The target is acylphosphatase from Anaeromyxobacter sp.: MAELARAHILVSGEVQGVSFRAAAVDEARRLGVRGWVRNVADGRVEAEAEGERAKVEALVRWCGRGPPAARVADVQVSWGAYGGDLGPFSVRH

The starting design is a 63-residue minibinder: PVSEAEARRALERLRALYPGEEVTMRREGAAWRYEVGEFTYLLQYAAPGDPYETYIVVRPRPR

The target site combines a helical face, from Arg53 to Arg65, with a neighbouring strand, from Val72 to Gly80, and nearby His8. All structures and effects on binding here are computed, not measured, and reflect how a structure prediction model judges the interface.

Mutations are always in the binder, and each mutant is made from and compared with the template, the best design so far. The first template is the starting design, which the model cannot place reliably on the target.

## Mutant 1: R13Q/F39S

What happens when Arg13 in the binder's helix becomes glutamine and Phe39 in its third strand becomes serine?

Prediction: The mutant ranks lower. It gives up a positive charge and an aromatic ring, but neither design docks convincingly, so contacts cannot explain the difference.

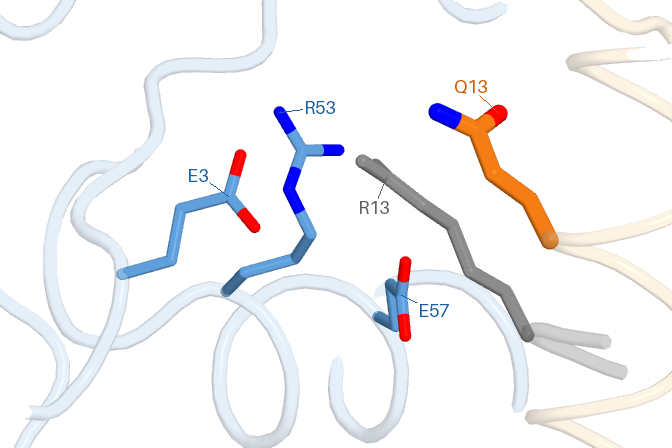
R13Q with target Glu3, Arg53 and Glu57, showing the old side chain in gray, the new one in orange and target residues in blue. Each close-up shows one of several predicted models, with close polar atoms joined by dashes; a bond that most other predictions lack is treated as absent in the text.

## Mutant 2: Y18Q

How does the binder respond when Tyr18, in a loop, becomes glutamine?

Prediction: The modelled interaction gets weaker. A flexible amide replaces a broad ring, but with both poses uncertain, no particular contact can be blamed.

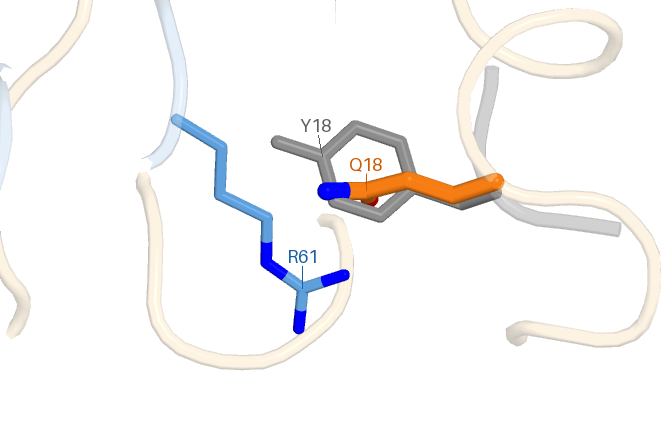
Y18Q beside target Arg61, with the old binder laid onto the new pose.

## Mutant 3: R13E/R59A

What follows from reversing the charge of helical Arg13 and trimming Arg59, in the fourth strand, to alanine?

Prediction: The predicted effect is negative. The binder becomes more acidic and still lacks a dependable placement, leaving the cause open.

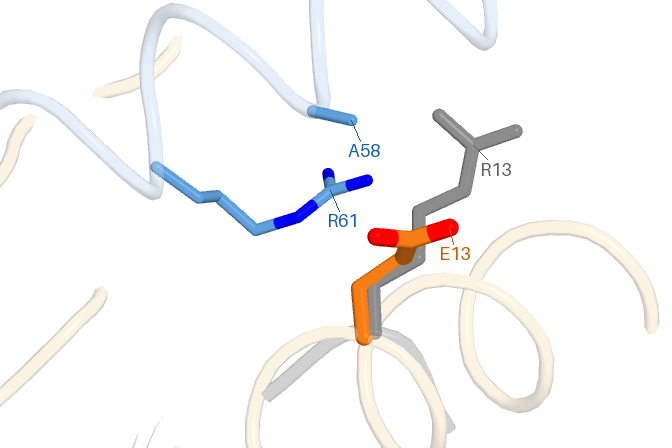
R13E with target Ala58 and Arg61, the old binder overlaid on the new pose.

## Mutant 4: I56T

What does threonine do in place of Ile56, in the binder's fourth strand?

Prediction: The modelled interaction gets much stronger, and I56T enters the template. A defined pose appears, in which Thr56 forms a backbone-to-backbone hydrogen bond with target Val77 and also hydrogen-bonds to target Trp79.

Both side chains branch at the beta carbon, a shape that suits strands, but threonine is smaller and carries a hydroxyl. That polar group plausibly helps settle the binder's strand alongside the target's.

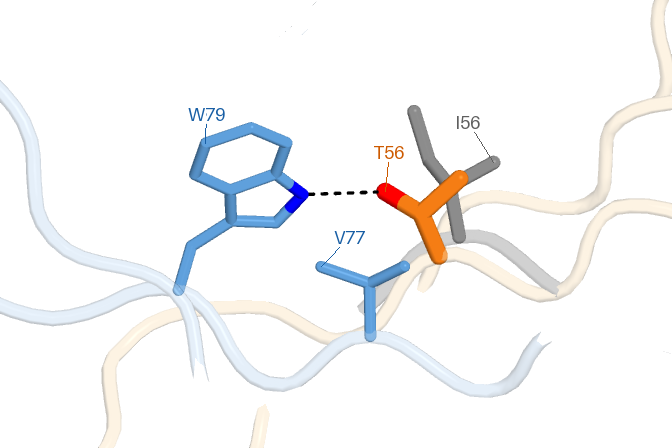
I56T with target Val77 and Trp79.

## Mutant 5: L17F/F39W

What if helical Leu17 grows to phenylalanine and Phe39, in the third strand, to tryptophan?

Prediction: This pair ranks far lower. In the template, Leu17 nestles against target Glu57, Ala58 and Arg61, with a backbone hydrogen bond to Arg61, while Phe39 lies over target Gly64. The mutant has no reliable pose. Larger rings may crowd the target helix, though neither mutation is tested alone.

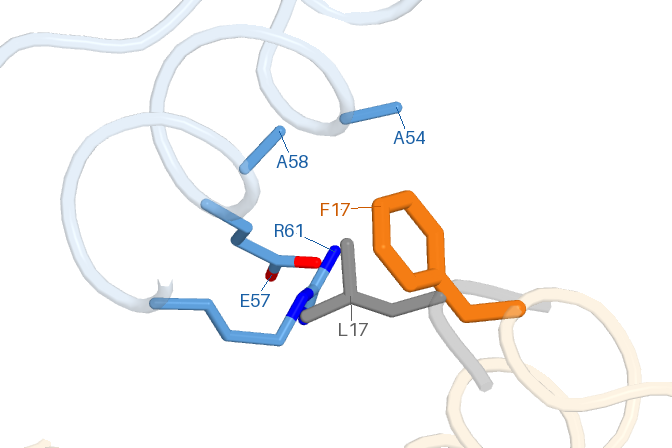
L17F among target Ala54, Glu57, Ala58 and Arg61.

## Mutant 6: Y18E/F39E

How do glutamates fare in place of loop residue Tyr18 and strand residue Phe39?

Prediction: The predicted effect is strongly negative. The template's rings rest on target Arg61 and Gly64 respectively, and without them the placement becomes uncertain. Acids might seem suited to an arginine-rich helix, but this patch probably needs broad packing surfaces, especially where glycine leaves the backbone exposed.

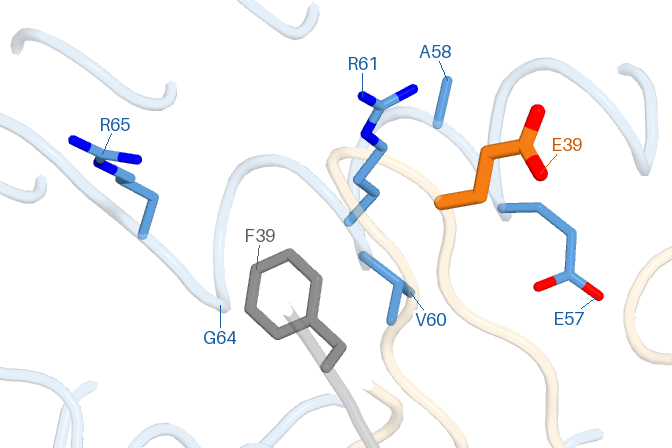
F39E laid onto the earlier pose, with target residues including Val60, Arg61, Gly64 and Arg65.

## Mutant 7: V57I/V58P

What comes of changing Val57 to isoleucine and Val58 to proline in the fourth strand?

Prediction: The modelled interaction gets much weaker. Val57 only grazes target Asp74, Val75 and Gln76, whereas Val58 pairs its backbone with Val75. The mutant no longer docks convincingly. Proline is the likelier cause, since it lacks an amide hydrogen and distorts strands, but the two changes are not separated.

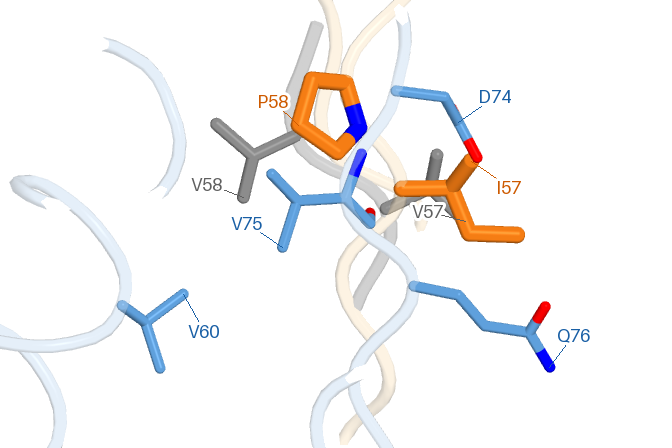
V57I/V58P with target Val60, Asp74, Val75 and Gln76.

## Mutant 8: Y18Q

With Thr56 in the template, what does glutamine at loop position 18 do?

Prediction: The mutant ranks far lower. Tyr18 had leaned on target Arg61, and this mutation alone leaves the pose unresolved. An aromatic ring can cover the flat end or aliphatic stem of arginine, and glutamine apparently cannot stand in for it.

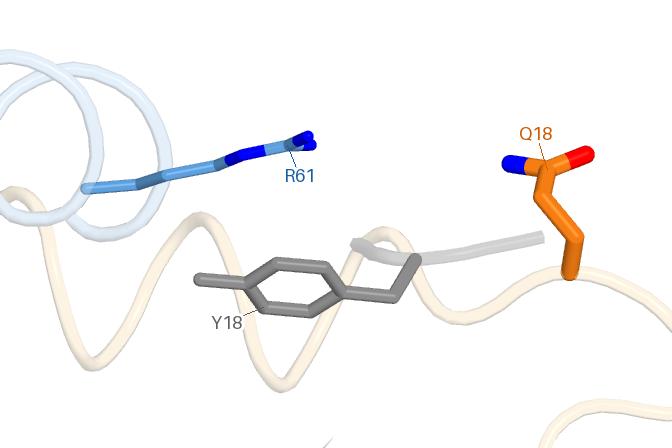
Y18Q laid onto the earlier pose, next to target Arg61.

## Mutant 9: E38D/V58I

What results when Glu38, in a loop, shortens to aspartate and strand residue Val58 grows to isoleucine?

Prediction: The predicted effect is negative. Asp38 keeps the salt bridge to target Arg65 but loses glutamate's packing against it. Ile58 retains the backbone bond to target Val75 and adds packing with target Val60 and Val75. Extra contact is thus no guarantee of a better rank; the shorter acid, the bulkier strand residue or both may fit less well.

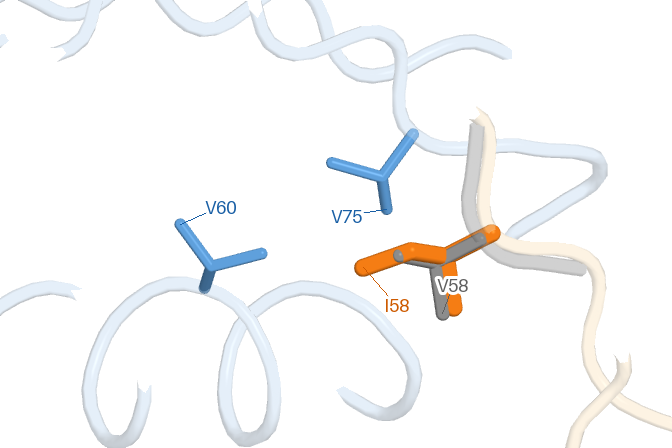
V58I with target Val60 and Val75.

## Mutant 10: E38L

How does leucine compare with Glu38 in that binder loop?

Prediction: The modelled interaction becomes far weaker. Glu38 both lies against target Arg65 and forms a salt bridge with it, while the leucine mutant cannot be placed with confidence. Leucine offers bulk without charge, suggesting that the charge pairing matters.

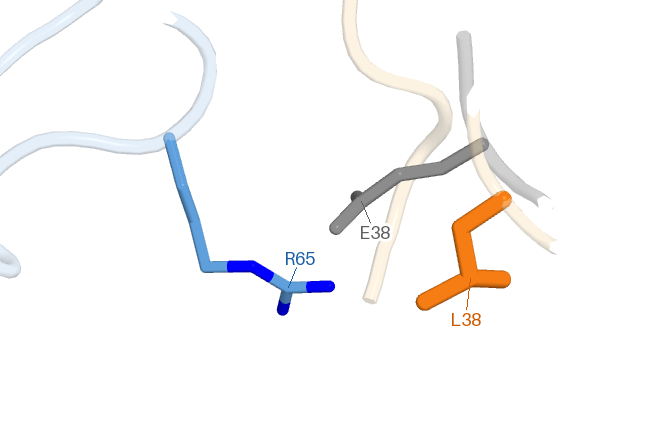
E38L beside target Arg65.

## Mutant 11: Y52E

What happens if Tyr52, in the loop before the fourth strand, becomes glutamate?

Prediction: It ranks much lower. Tyr52 sits against target His8, Ser78 and Trp79, but Glu52 finds no lasting partner. Binder Glu53 also loses its backbone bond to Trp79, and new packing between binder Arg13 and target Glu57 does not compensate. The ring probably anchors this end of the strand pairing.

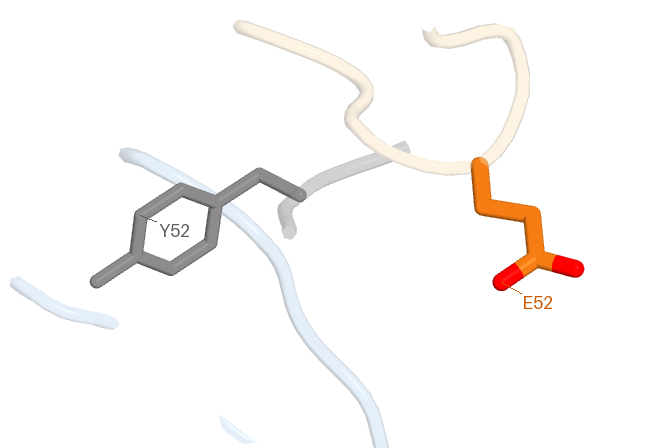
Y52E, with the old binder laid onto the new pose.

## Mutant 12: Y55T/V58I

What is the effect of threonine for Tyr55 together with isoleucine for Val58, both in the fourth strand?

Prediction: The modelled interaction weakens. Tyrosine's packing against target Ser78 gives way to faint contact with target Gln76 and Val77. Position 58 loses its backbone bond to target Val75 and merely brushes target Ala73, which suggests a loosened strand. V58I is shared with mutant 9, but neither case isolates it.

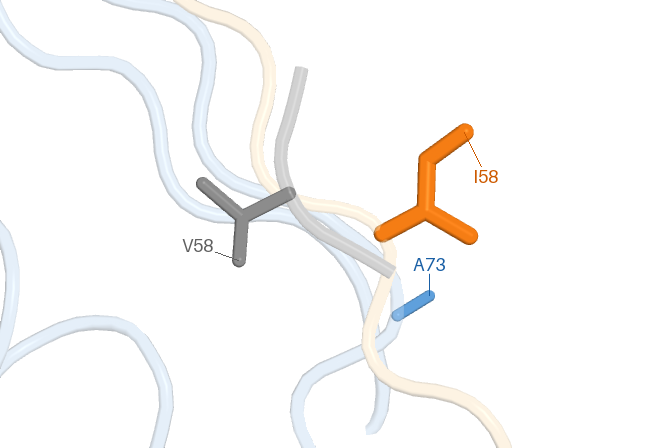
V58I near target Ala73, with the old binder overlaid on the new pose.

## Mutant 13: V57T

What if Val57, in the fourth strand, becomes the similarly shaped threonine?

Prediction: The predicted effect is positive, and V57T is carried forward. Valine lightly touches target Asp74, Val75 and Gln76, and threonine only the first two, while binder Glu38 loses its packing against target Arg65. These contacts do not explain the gain. A hydroxyl may simply suit a position that the target scarcely covers.

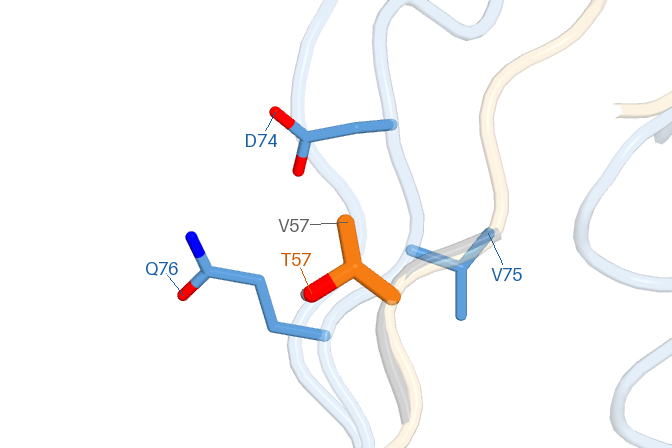
V57T with target Asp74, Val75 and Gln76.

## Mutant 14: T54G

How does the design fare with glycine replacing Thr54, early in the fourth strand?

Prediction: The mutant ranks far below the template. Thr54 pairs its backbone with target Trp79, whereas Gly54 holds no consistent contact, and binder Arg13 stops packing against target Arg53. Glycine has the atoms for the same backbone bond, so its flexibility is the likely problem.

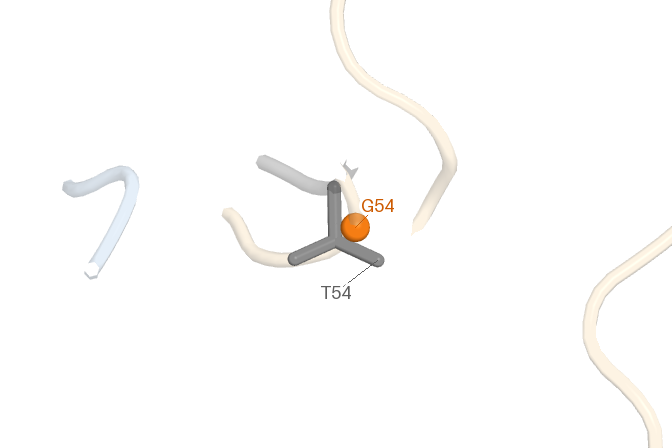
T54G, with the old binder superimposed on the new pose.

## Mutant 15: D50S/Y55V

What follows when loop residue Asp50 becomes serine and strand residue Tyr55 becomes valine?

Prediction: The modelled interaction gets stronger, and both mutations join the template. Val55 packs against target Gln76 as well as tyrosine's partner Ser78, and binder Pro60 gains contact with target Ala73. Position 50 has no persistent target contact in either form. Compact, strand-favoring valine is an appealing explanation, but removing the charge at 50 may also contribute.

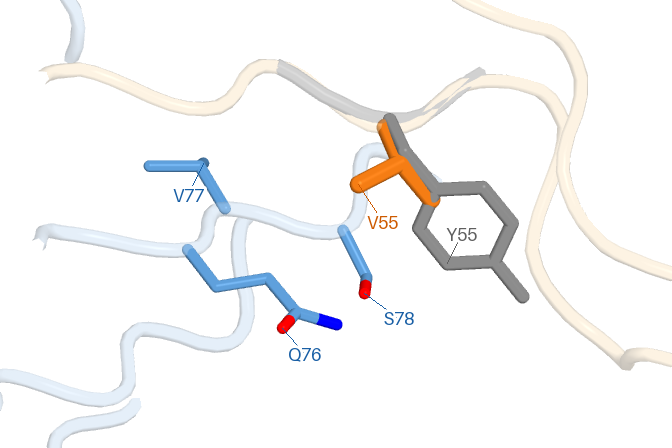
Y55V with target Gln76, Val77 and Ser78.

## Mutant 16: V55T/T57I

What happens when the fourth strand takes threonine in place of Val55 and isoleucine in place of Thr57?

Prediction: The combination ranks lower. Thr55 keeps target Ser78 but loses the packing against target Gln76, and binder Pro60 no longer rests on target Ala73. Ile57, like threonine, only skims target Asp74 and Val75. The result fits a preference for a nonpolar residue at 55 and a polar one at 57, without showing which matters more.

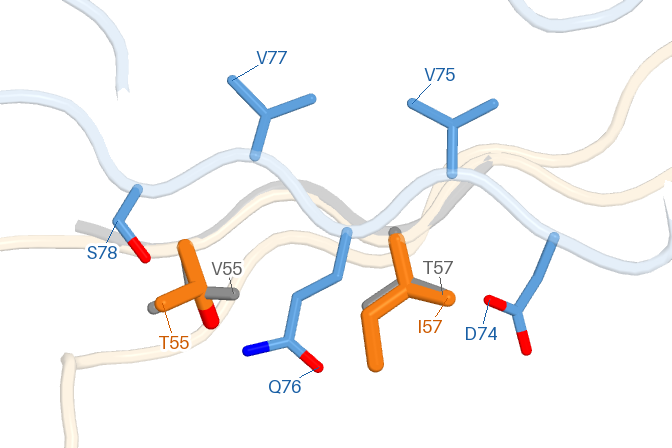
V55T/T57I along the target strand from Asp74 to Ser78.

## Mutant 17: R59K

How does lysine compare with Arg59 in the fourth strand?

Prediction: The predicted effect is roughly neutral, and the template keeps arginine. Both residues lie against target Asp74, but only arginine forms a salt bridge with it. That bridge seems to add little as long as the packing and positive charge remain.

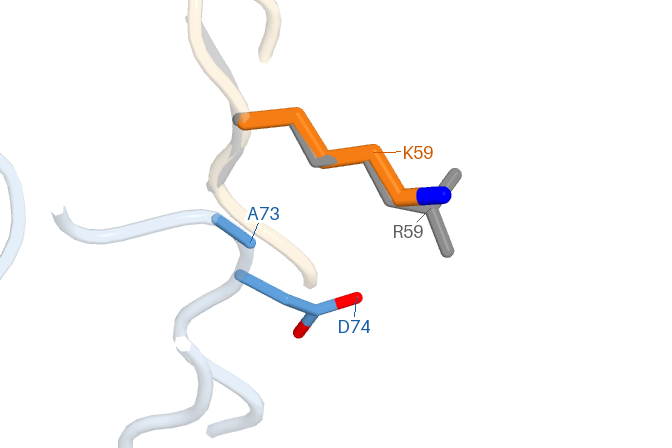
R59K with target Ala73 and Asp74.

## The resulting design

The best design is mutant 15, which carries D50S/Y55V/I56T/V57T relative to the start: PVSEAEARRALERLRALYPGEEVTMRREGAAWRYEVGEFTYLLQYAAPGSPYETVTTVRPRPR

It ranks far higher than the starting design, and its interface is predicted with confidence.

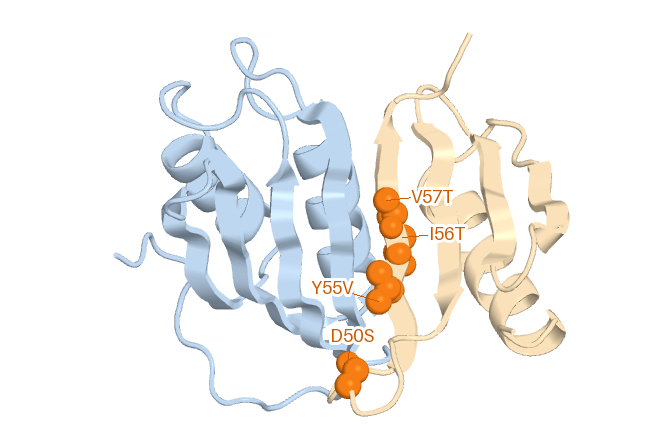
The whole final complex, with the target in pale blue, the binder in pale orange and side chains that differ from the start as orange spheres.

## What this target wants

The predictions favor a binder strand paired with the target's strand, with backbone bonds from binder Glu53 and Thr54 to target Trp79, from Thr56 to Val77 and from Val58 to Val75. Small beta-branched side chains suit binder positions 54 to 58. Single mutations support threonine at 54, 56 and 57, while the case for valine at 55 and 58 rests on paired changes. At one end, the binder's aromatic Tyr52 covers target His8, Ser78 and Trp79. At the other, either arginine or lysine at 59 meets target Asp74.

Against the target helix, the predictions favor an aromatic ring at binder position 18 for Arg61 and glutamate at 38 for Arg65. With less direct evidence, they also favor keeping binder Leu17 against target Glu57, Ala58 and Arg61, and binder Phe39 over target Gly64.

They disfavor glycine or proline within the paired stretch, isoleucine at 56, flexible polar replacements for Tyr18 or Tyr52, a nonpolar residue at 38, and enlarging 17 and 39 together.